The target is a nuclear transport factor 2 family protein from Tsuneonella sp. CC-YZS046.

Target sequence: MPASVEERLRLIEDKLELYDLMHDYQRLADERRYKDWAECWTDDAVFENSFGSLHGKQQIYEACDGQMAVFQDQEHVIGNTRFRISGDEATGTGIVIFIGLPKVEQPGDYVMTGGHYDWRFRRTDKGWKLSYSFLRFLWSHNDRDGMFTKPT

Starting minibinder sequence: MSTREEVKELLEKLKKVDSNGEADFFVYIDGEEVPIAELIEIASFLLDDENTSEEEFKEILKDLKKMFAKMVK

The two are predicted to dock like this:
């Protein structure tokens, strides 16, 4: 059976909501609104990257809350996003470029990193939320302390 | 804020991350993988030792910052 107009509209709305969710994710983290940022995630969410994993919203929140001690200011740029929706679940991919300023009075002393995301999402009674994120760090620049790379 | 105070603050935040024992992250110290639990132990020892030098605090603070930098993006 071909999808109804209502089904097709819901699919478009879901993709736009997932796009907005990932923009809110960036904005809330960069604005240091970590409690609101944590609500982007499901309670049972899993975060993974090249260096380990975190399990559950509380653990993810505490890790993000600690970022302020490392970077006084920061920017995230997420792009090349693709989403696939199946009922109340979705997957996505994208890239990130992150710029971190350890000290705002020394803006030339920044570090950059970039990588590839794989995401999973779940529709909840409060809208779509991130249930899984994997970030593969691909490159860094000015990363003199090895924050985002492994020793060779 | 003093380096010692920064270490104490960041250590307490790291303990909150690993409060249920499920966090599985590491940093490299001298080319060796040092997991979150071991980093907590090292920083705790340095804070408890009255003779810990300023340079030792600076080094552990760098490692604590590396741990947090890796955790979430």
């Amino acid at each position: 059976m071909p999808a109804s107009v209502e089904e097709r509209l819901r699919l478009i709305e879901d993709k736009l909501e997932l796009y907005d969710l990932m923009h809110d994710y960036q904005r809330l983290a960069d604005e240091r609104r970590y409690k609101d940022w944590a609500e982007c995630w499901t309670d049972d969410a899993v975060f993974e990257n090249s260096f380990g994993s975190l399990h559950g919203k509380q653990q993810i929140y505490e890790a993000c809350d600690g970022q302020m001690a490392v970077f006084q200011d920061q920017e995230h740029v997420i792009g090349n996003t693709r989403f696939r929706i199946s009922g109340d679940e979705a997957t996505g991919t994208g890239i990130v470029i992150f710029i971190g300023l350890p000290k705002v009075e020394q803006p030339g002393d920044y570090v950059m990193t970039g990588g590839h995301y794989d995401w999973r999402f779940r529709r909840t009674d409060k809208g779509w939320k991130l249930s899984y994120s994997f970030l593969r760090f691909l490159w860094s620049h000015n990363d003199r302390d090895g924050m985002f790379t492994k020793p060779t | 804020m003093s380096t010692r105070e920064e270490v104490k603050e960041l250590l307490e935040k790291l303990k909150k991350v690993d409060s249920n024992g499920e966090a599985d992250f590491f940093v490299y110290i001298d080319g060796e993988e040092v997991p979150i639990a071991e980093l907590i132990e090292i920083a705790s020892f340095l804070l408890d030792d009255e003779n810990t030098s300023e340079e030792e605090f600076k080094e552990i603070l760098k490692d604590l910052k590396k741990m947090f930098a890796k955790m979430v993006k």

All structures and effects on binding described here were computed, not measured.

## Variant 1: E22D+F68M

With E22D+F68M in place, the binder was predicted to roughly match the starting design, which was kept. The shorter Asp22 made a hydrogen bond to the target's Gln59, while Met68, in helix 3, traded contact with target Ala63 for Val70. Binder Lys70 lost its hydrogen bonds to the target backbone at Gly146 and Met147, perhaps cancelling any gain.

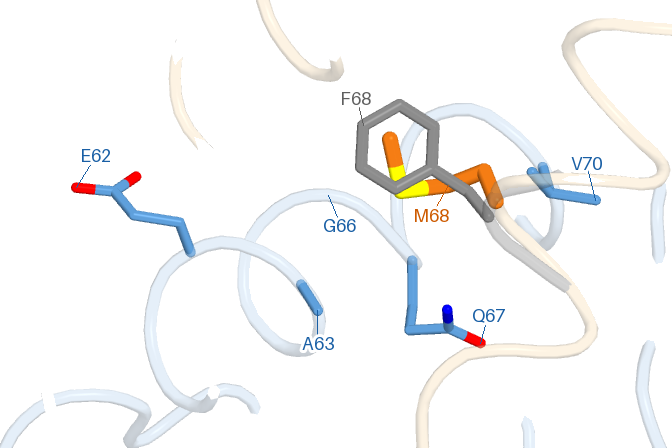
F68M, with the old side chain gray, the new one orange, and target residues including Ala63, Gly66 and Val70 blue. Here and below, any dashes link polar atoms that lie close in one sampled model; the text follows the consensus of the predictions, so the two can differ.

## Variant 2: L10F+E22V+F26L+A69V

For L10F+E22V+F26L+A69V, the prediction was reduced binding. Phe10 and Val69 both reached the target's Val70, and Leu26 gained a backbone hydrogen bond to target Phe51 but lost the packing its aromatic predecessor had supplied. Added contacts did not make a better design, and no single mutation could be blamed.

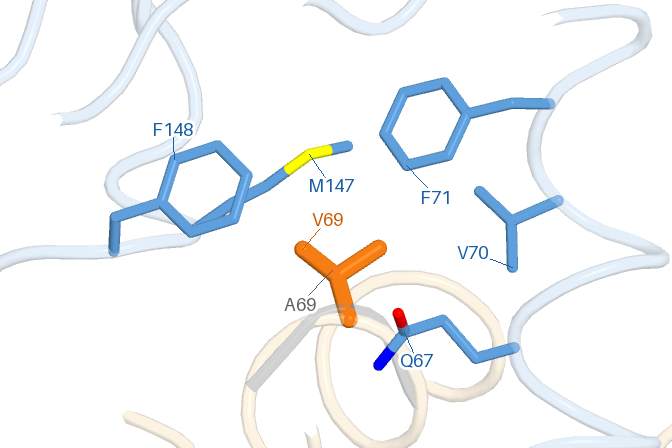
A69V beside target Val70, Phe71, Met147 and Phe148.

## Variant 3: V27T+F68M

Once V27T+F68M was introduced, the modelled interaction strengthened, making this the best design so far. Met68 again touched the target's Val70, while binder Lys13 gained contact with target Gly66 and Ala69, and binder Tyr28 with target Phe51. Thr27 had no steady partner on the target. Since F68M had brought no gain alongside E22D, an indirect effect of Thr27 on the binder's strand was plausible.

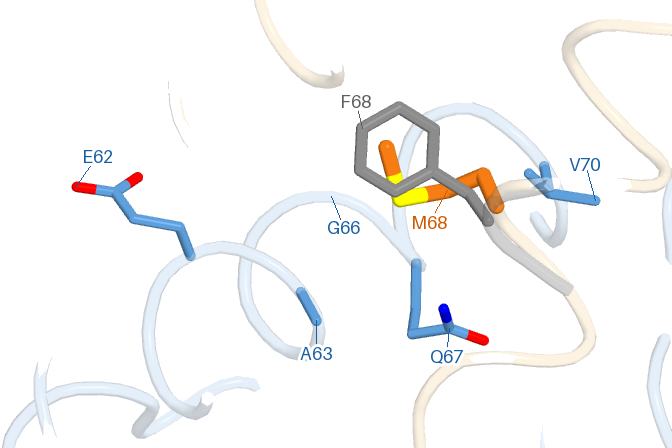
F68M near target Gly66, Gln67 and Val70.

## Variant 4: I36L+K73L

When I36L+K73L was introduced, the predicted complex was about as tight as the best design so far, and the pair was not kept. Leu36 lay away from the interface. At the binder's C-terminus, Leu73 lost lysine's hydrogen bond to target Gln67 but still nestled among Phe98, Leu135, Phe137 and Phe148, suggesting that this hydrophobic pocket did not need a positive charge.

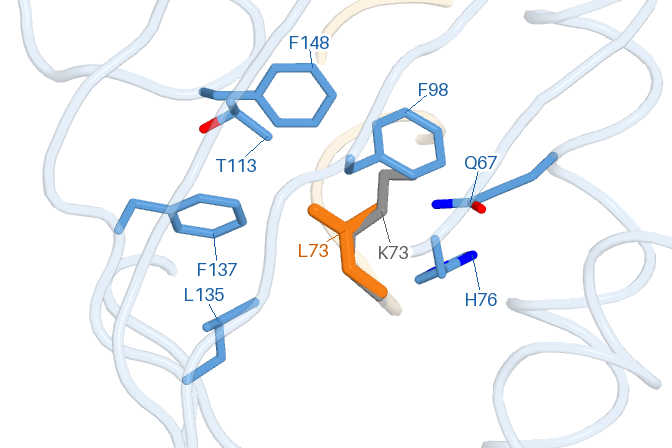
K73L among target Phe98, Leu135, Phe137 and Phe148.

## Variant 5: F25T+M68L

With F25T+M68L in place, the binder was expected to perform about as well as the best design so far, which stood. Phe25 had lain across the target's Phe47, Asn49 and Phe51 through Leu54; Thr25 replaced all that with a hydrogen bond to the Phe51 backbone. Leu68 stayed against target Gly66 and Val70. The new bond and small gains elsewhere may have offset the missing ring.

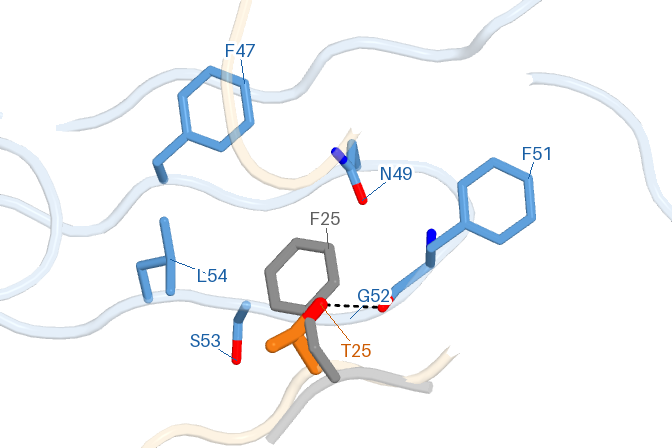
F25T facing target Phe47, Phe51 and Leu54.

## Variant 6: F26M+K70Y

The prediction for F26M+K70Y was sharply reduced binding. Met26 kept the backbone pairing with target Phe51 but no longer rested against it, while the bulky Tyr70 added contact with target Met147. In helix 1, binder Lys13 and Lys16 lost packing contacts, so the changes around Phe51 may have disturbed how the whole binder sat.

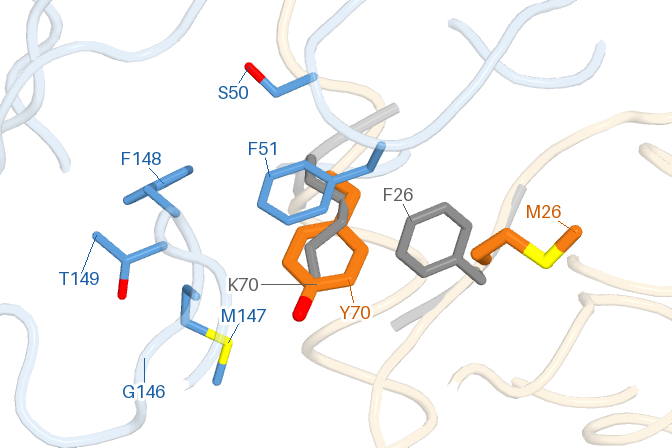
K70Y and F26M around target Phe51 and Met147.

## Variant 7: N20P+D24R+F25K+A69K

Once N20P+D24R+F25K+A69K was introduced, the computed interaction weakened greatly, and the binder could not be placed reliably. Previously, Asp24 had paired with the backbone of target Ser53, and binder Phe25 and Ala69 had faced largely hydrophobic surfaces. Burying charges there would probably be costly, though there were no dependable new contacts to support that reading.

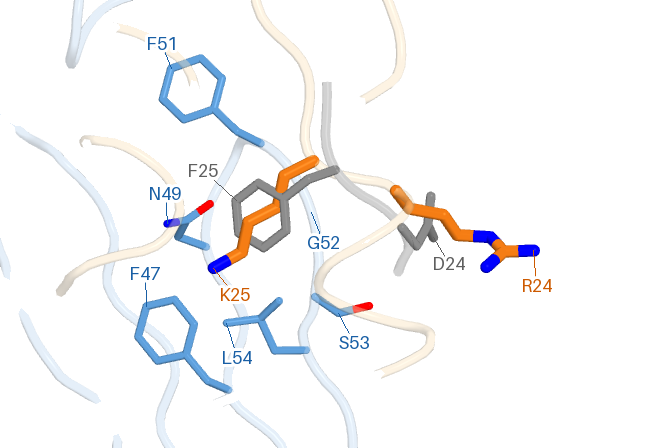
F25K and D24R laid onto the earlier design's pose, near target Phe51, Ser53 and Leu54.

## Variant 8: K65N+K70S

When K65N+K70S was introduced, the predicted complex was weaker. The shorter side chains kept their partners: Asn65 touched target Val70, and Ser70 held target Asn49 and Phe51. The cost may have arisen elsewhere, as binder Lys13 lost its salt bridge to target Asp65 and binder Met68 left target Val70.

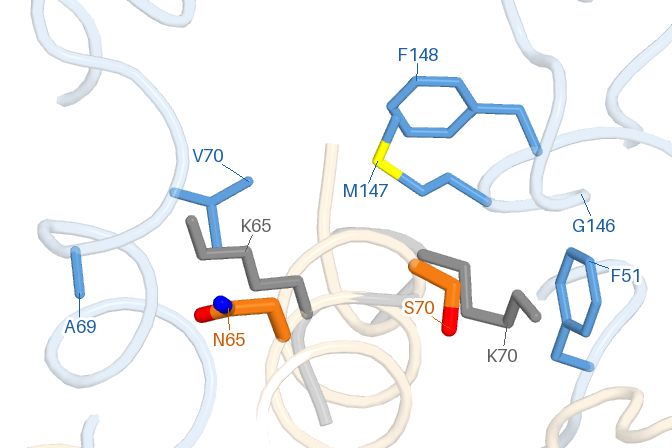
K70S and K65N near target Phe51, Val70 and Met147.

## Variant 9: E22Q+A69F

With E22Q+A69F in place, the binder was predicted to fall far short of the best design so far. Gln22, like the glutamate before it, only grazed target Gln59. Phe69 reached target Val70 and Phe98 but left Met147, and the salt bridge from binder Lys13 broke. A ring was probably too large for the space alanine had occupied.

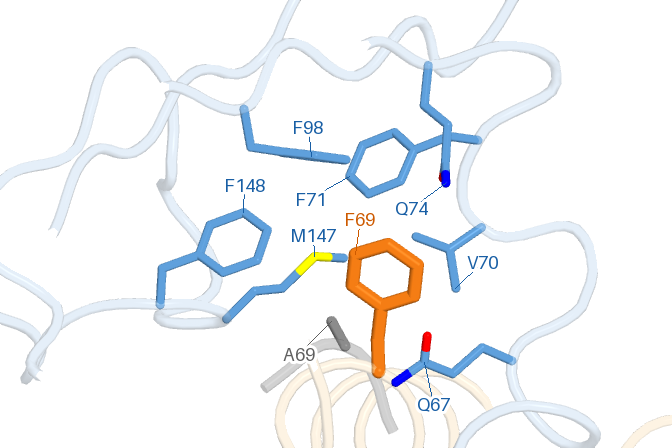
A69F among target Val70, Phe71, Phe98 and Phe148.

## Variant 10: K65L+V72H

For K65L+V72H, the computed result was reduced binding. Val72 had rested against the target's Trp37 and Ala63, whereas His72 moved toward Phe98 and Phe137 and hydrogen-bonded to His76. Binder Lys73 met target Trp37 instead, suggesting an unfavorable rearrangement of the tail. Leu65 added contact with target Ala69.

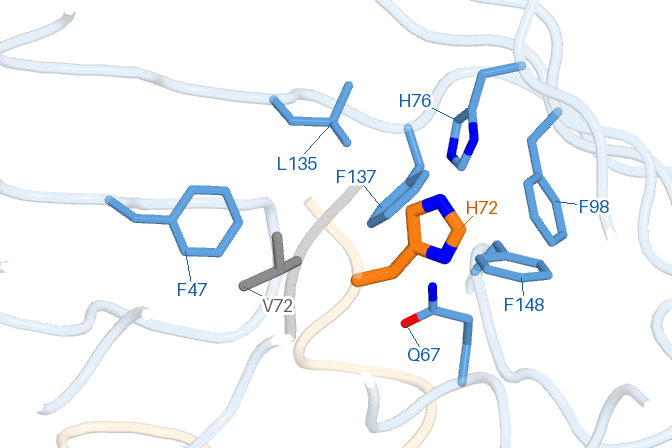
V72H beside target His76, Phe98 and Phe137.

## Variant 11: F26V+K73I

Once F26V+K73I was introduced, the modelled interaction remained essentially unaltered, and neither mutation was adopted. Val26 preserved both backbone pairing and packing with target Phe51, so a ring appeared unnecessary. Ile73 lost lysine's hydrogen bond to target Gln67 but extended its hydrophobic contacts to Val96, possibly an even trade.

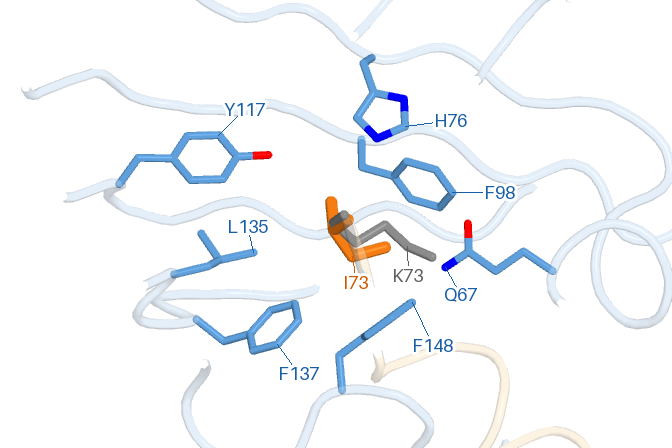
K73I near target Phe98, Tyr117, Leu135 and Phe137.

## Variant 12: E22M+F25D

When E22M+F25D was introduced, the predicted complex was much weaker. Met22 only brushed the target. Asp25 touched target Gly52 and bonded to the Ser53 backbone, but abandoned Phe47, Phe51 and Leu54. Because neutral threonine had been tolerated here, a charge beside this hydrophobic patch was a likelier problem than loss of the ring alone.

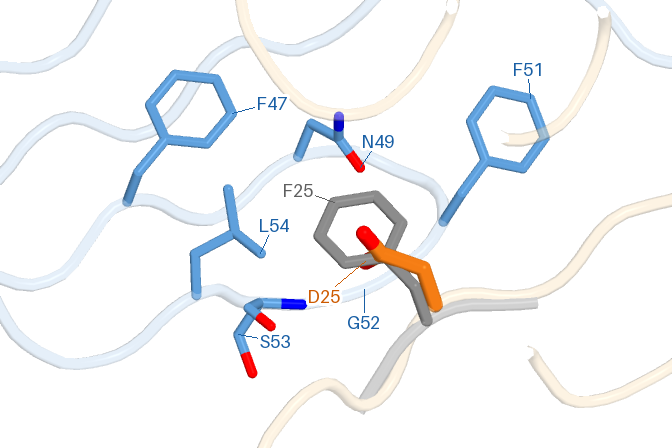
F25D facing target Phe47, Gly52, Ser53 and Leu54.

## Variant 13: V17N+K66R

With V17N+K66R in place, the binder was predicted to underperform the best design so far. Asn17, in helix 1, kept valine's contacts with target Gln59, Glu62 and Ala63, and Arg66 bonded to the backbone of target Asp145. These contacts did not explain the decline, although partly burying a polar amide may have carried a cost.

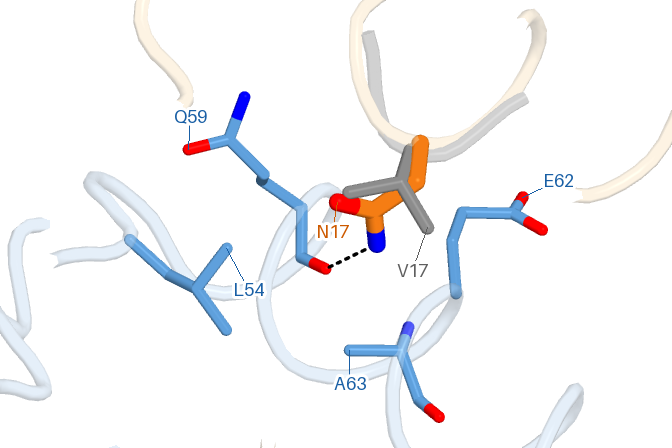
V17N beside target Gln59, Glu62 and Ala63.

## Variant 14: V17H+K73V

The prediction for V17H+K73V was reduced binding. His17 exchanged a backbone hydrogen bond to target Gln59 for bonds to Glu62 and Asp65, while its binder neighbors Lys13 and Lys16 lost packing. Val73 reached neither Gln67 nor Phe148 on the target and may have been too short to fill the pocket.

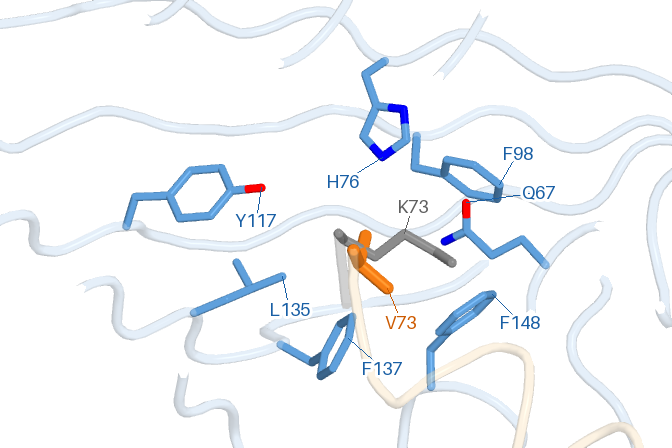
K73V near target Phe98, Leu135, Phe137 and Phe148.

## Variant 15: K65E+K73I

Once K65E+K73I was introduced, the computed interaction strengthened, and this became the best design so far. Glu65 stayed against target Val70 and formed a salt bridge with Arg144, whose charge lysine would have repelled. Ile73 again reached target Val96. As K73I had been neutral alongside F26V, the charge reversal was a plausible contributor, though it was not tested alone.

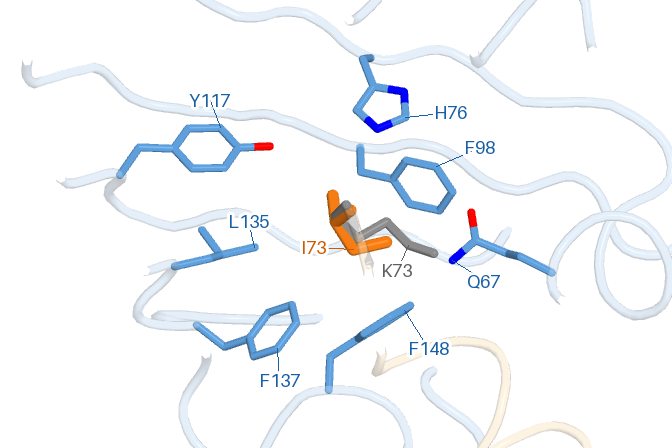
K73I among target Phe98, Tyr117, Phe137 and Phe148.

## Variant 16: F25W+E65D+A69K+V72R

When F25W+E65D+A69K+V72R was introduced, the modelled complex was far weaker, and the binder shifted position. Trp25 covered much the same surface as phenylalanine, but the shorter Asp65 lost the bridge to target Arg144. Arg72 left the hydrophobic site at target Trp37 and Phe47. A new salt bridge from Lys69 to target Asp145 apparently could not compensate.

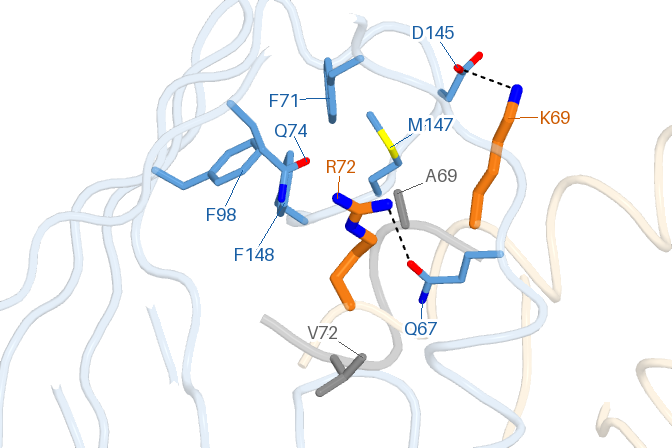
V72R and A69K near target Gln67, Asp145 and Phe148.

## Variant 17: L10K+F25G+F26R+V72I

With L10K+F25G+F26R+V72I in place, the binder was expected to do much worse than the best design so far. Lys10 engaged target Ala69, and Ile72 added target Leu54 and Ile60. However, Gly25 made almost no contact, and Arg26 kept only its backbone bond to target Phe51. A more flexible, poorly packed strand probably outweighed the gains.

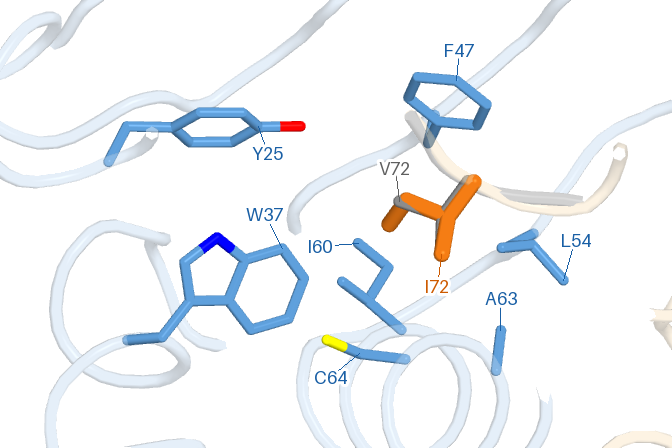
V72I among target Trp37, Phe47, Leu54 and Ile60.

## Variant 18: E22D+A23V+F26V+D63N

For E22D+A23V+F26V+D63N, the prediction was enhanced binding, and all four mutations were kept. In the loop before the binder's strand, Asp22 hydrogen-bonded to target Gln59, and Val23 settled against Leu54 and Gln59, where alanine had scarcely reached. Val26 maintained the contacts with target Phe51, and Asn63 had no steady partner. E22D and F26V had each appeared in neutral variants, which pointed toward Val23 without isolating it.

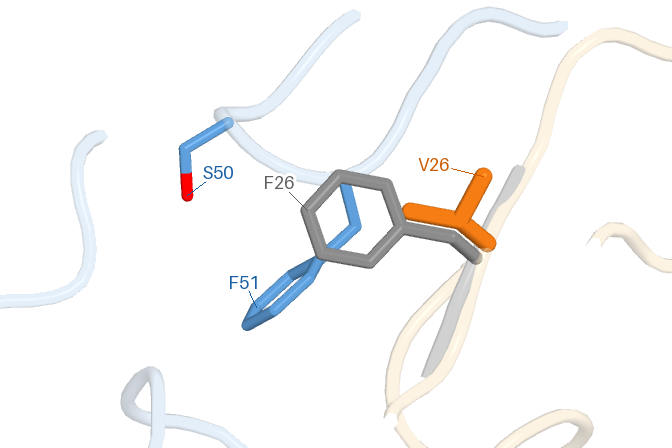
F26V beside target Ser50 and Phe51.

## The best design

Variant 18 was the best overall, carrying E22D+A23V+F26V+V27T+D63N+K65E+F68M+K73I. It was predicted to bind far better than the starting design, with a confidently modelled interface.

Final sequence: MSTREEVKELLEKLKKVDSNGDVDFVTYIDGEEVPIAELIEIASFLLDDENTSEEEFKEILKNLEKMMAKMVI

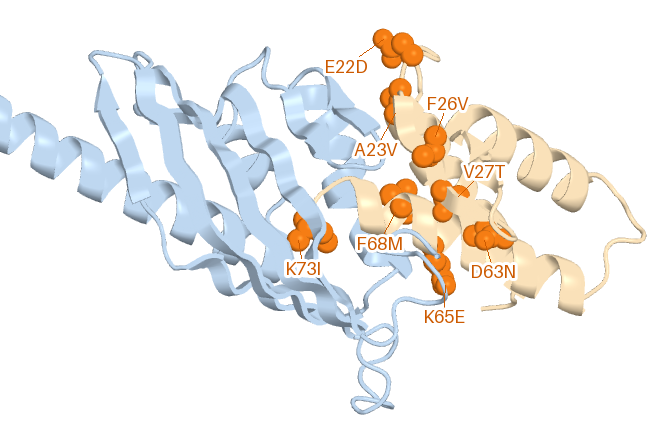
The final complex, with the target pale blue, the binder pale orange, and side chains that differ from the start as orange spheres.

## What the target wants

The predictions favor a hydrophobic binder tail. Val72 sits against target Trp37 and Ala63, while Ile73 fills the pocket around target Val96, Phe98 and Phe148 and hydrogen-bonds through its backbone to Tyr25 and Tyr117. Leucine and lysine also fit at 73. In helix 3, they favor a small Ala69, a retained Lys70, and Met68 and Glu65 against target Val70. Glu65 can also pair with target Arg144, although that bridge was absent from the final model.

Along the binder's strand, the favored arrangement pairs the backbones of positions 24 and 26 with target Ser53 and Phe51, with phenylalanine at 25 (threonine was tolerated) and valine or phenylalanine at 26. Binder Asp22 and Val23 add a hydrogen bond and nonpolar contact around target Gln59. Helix 1 offers Lys13 to target Asp65 and a compact Val17 to target Ala63.

Because mutations always came in groups, the warnings are inferences. The predictions argue against a charge or glycine at binder position 25, anything larger than alanine at 69, tyrosine or serine at 70, and polar replacements for valine at 17 or 72.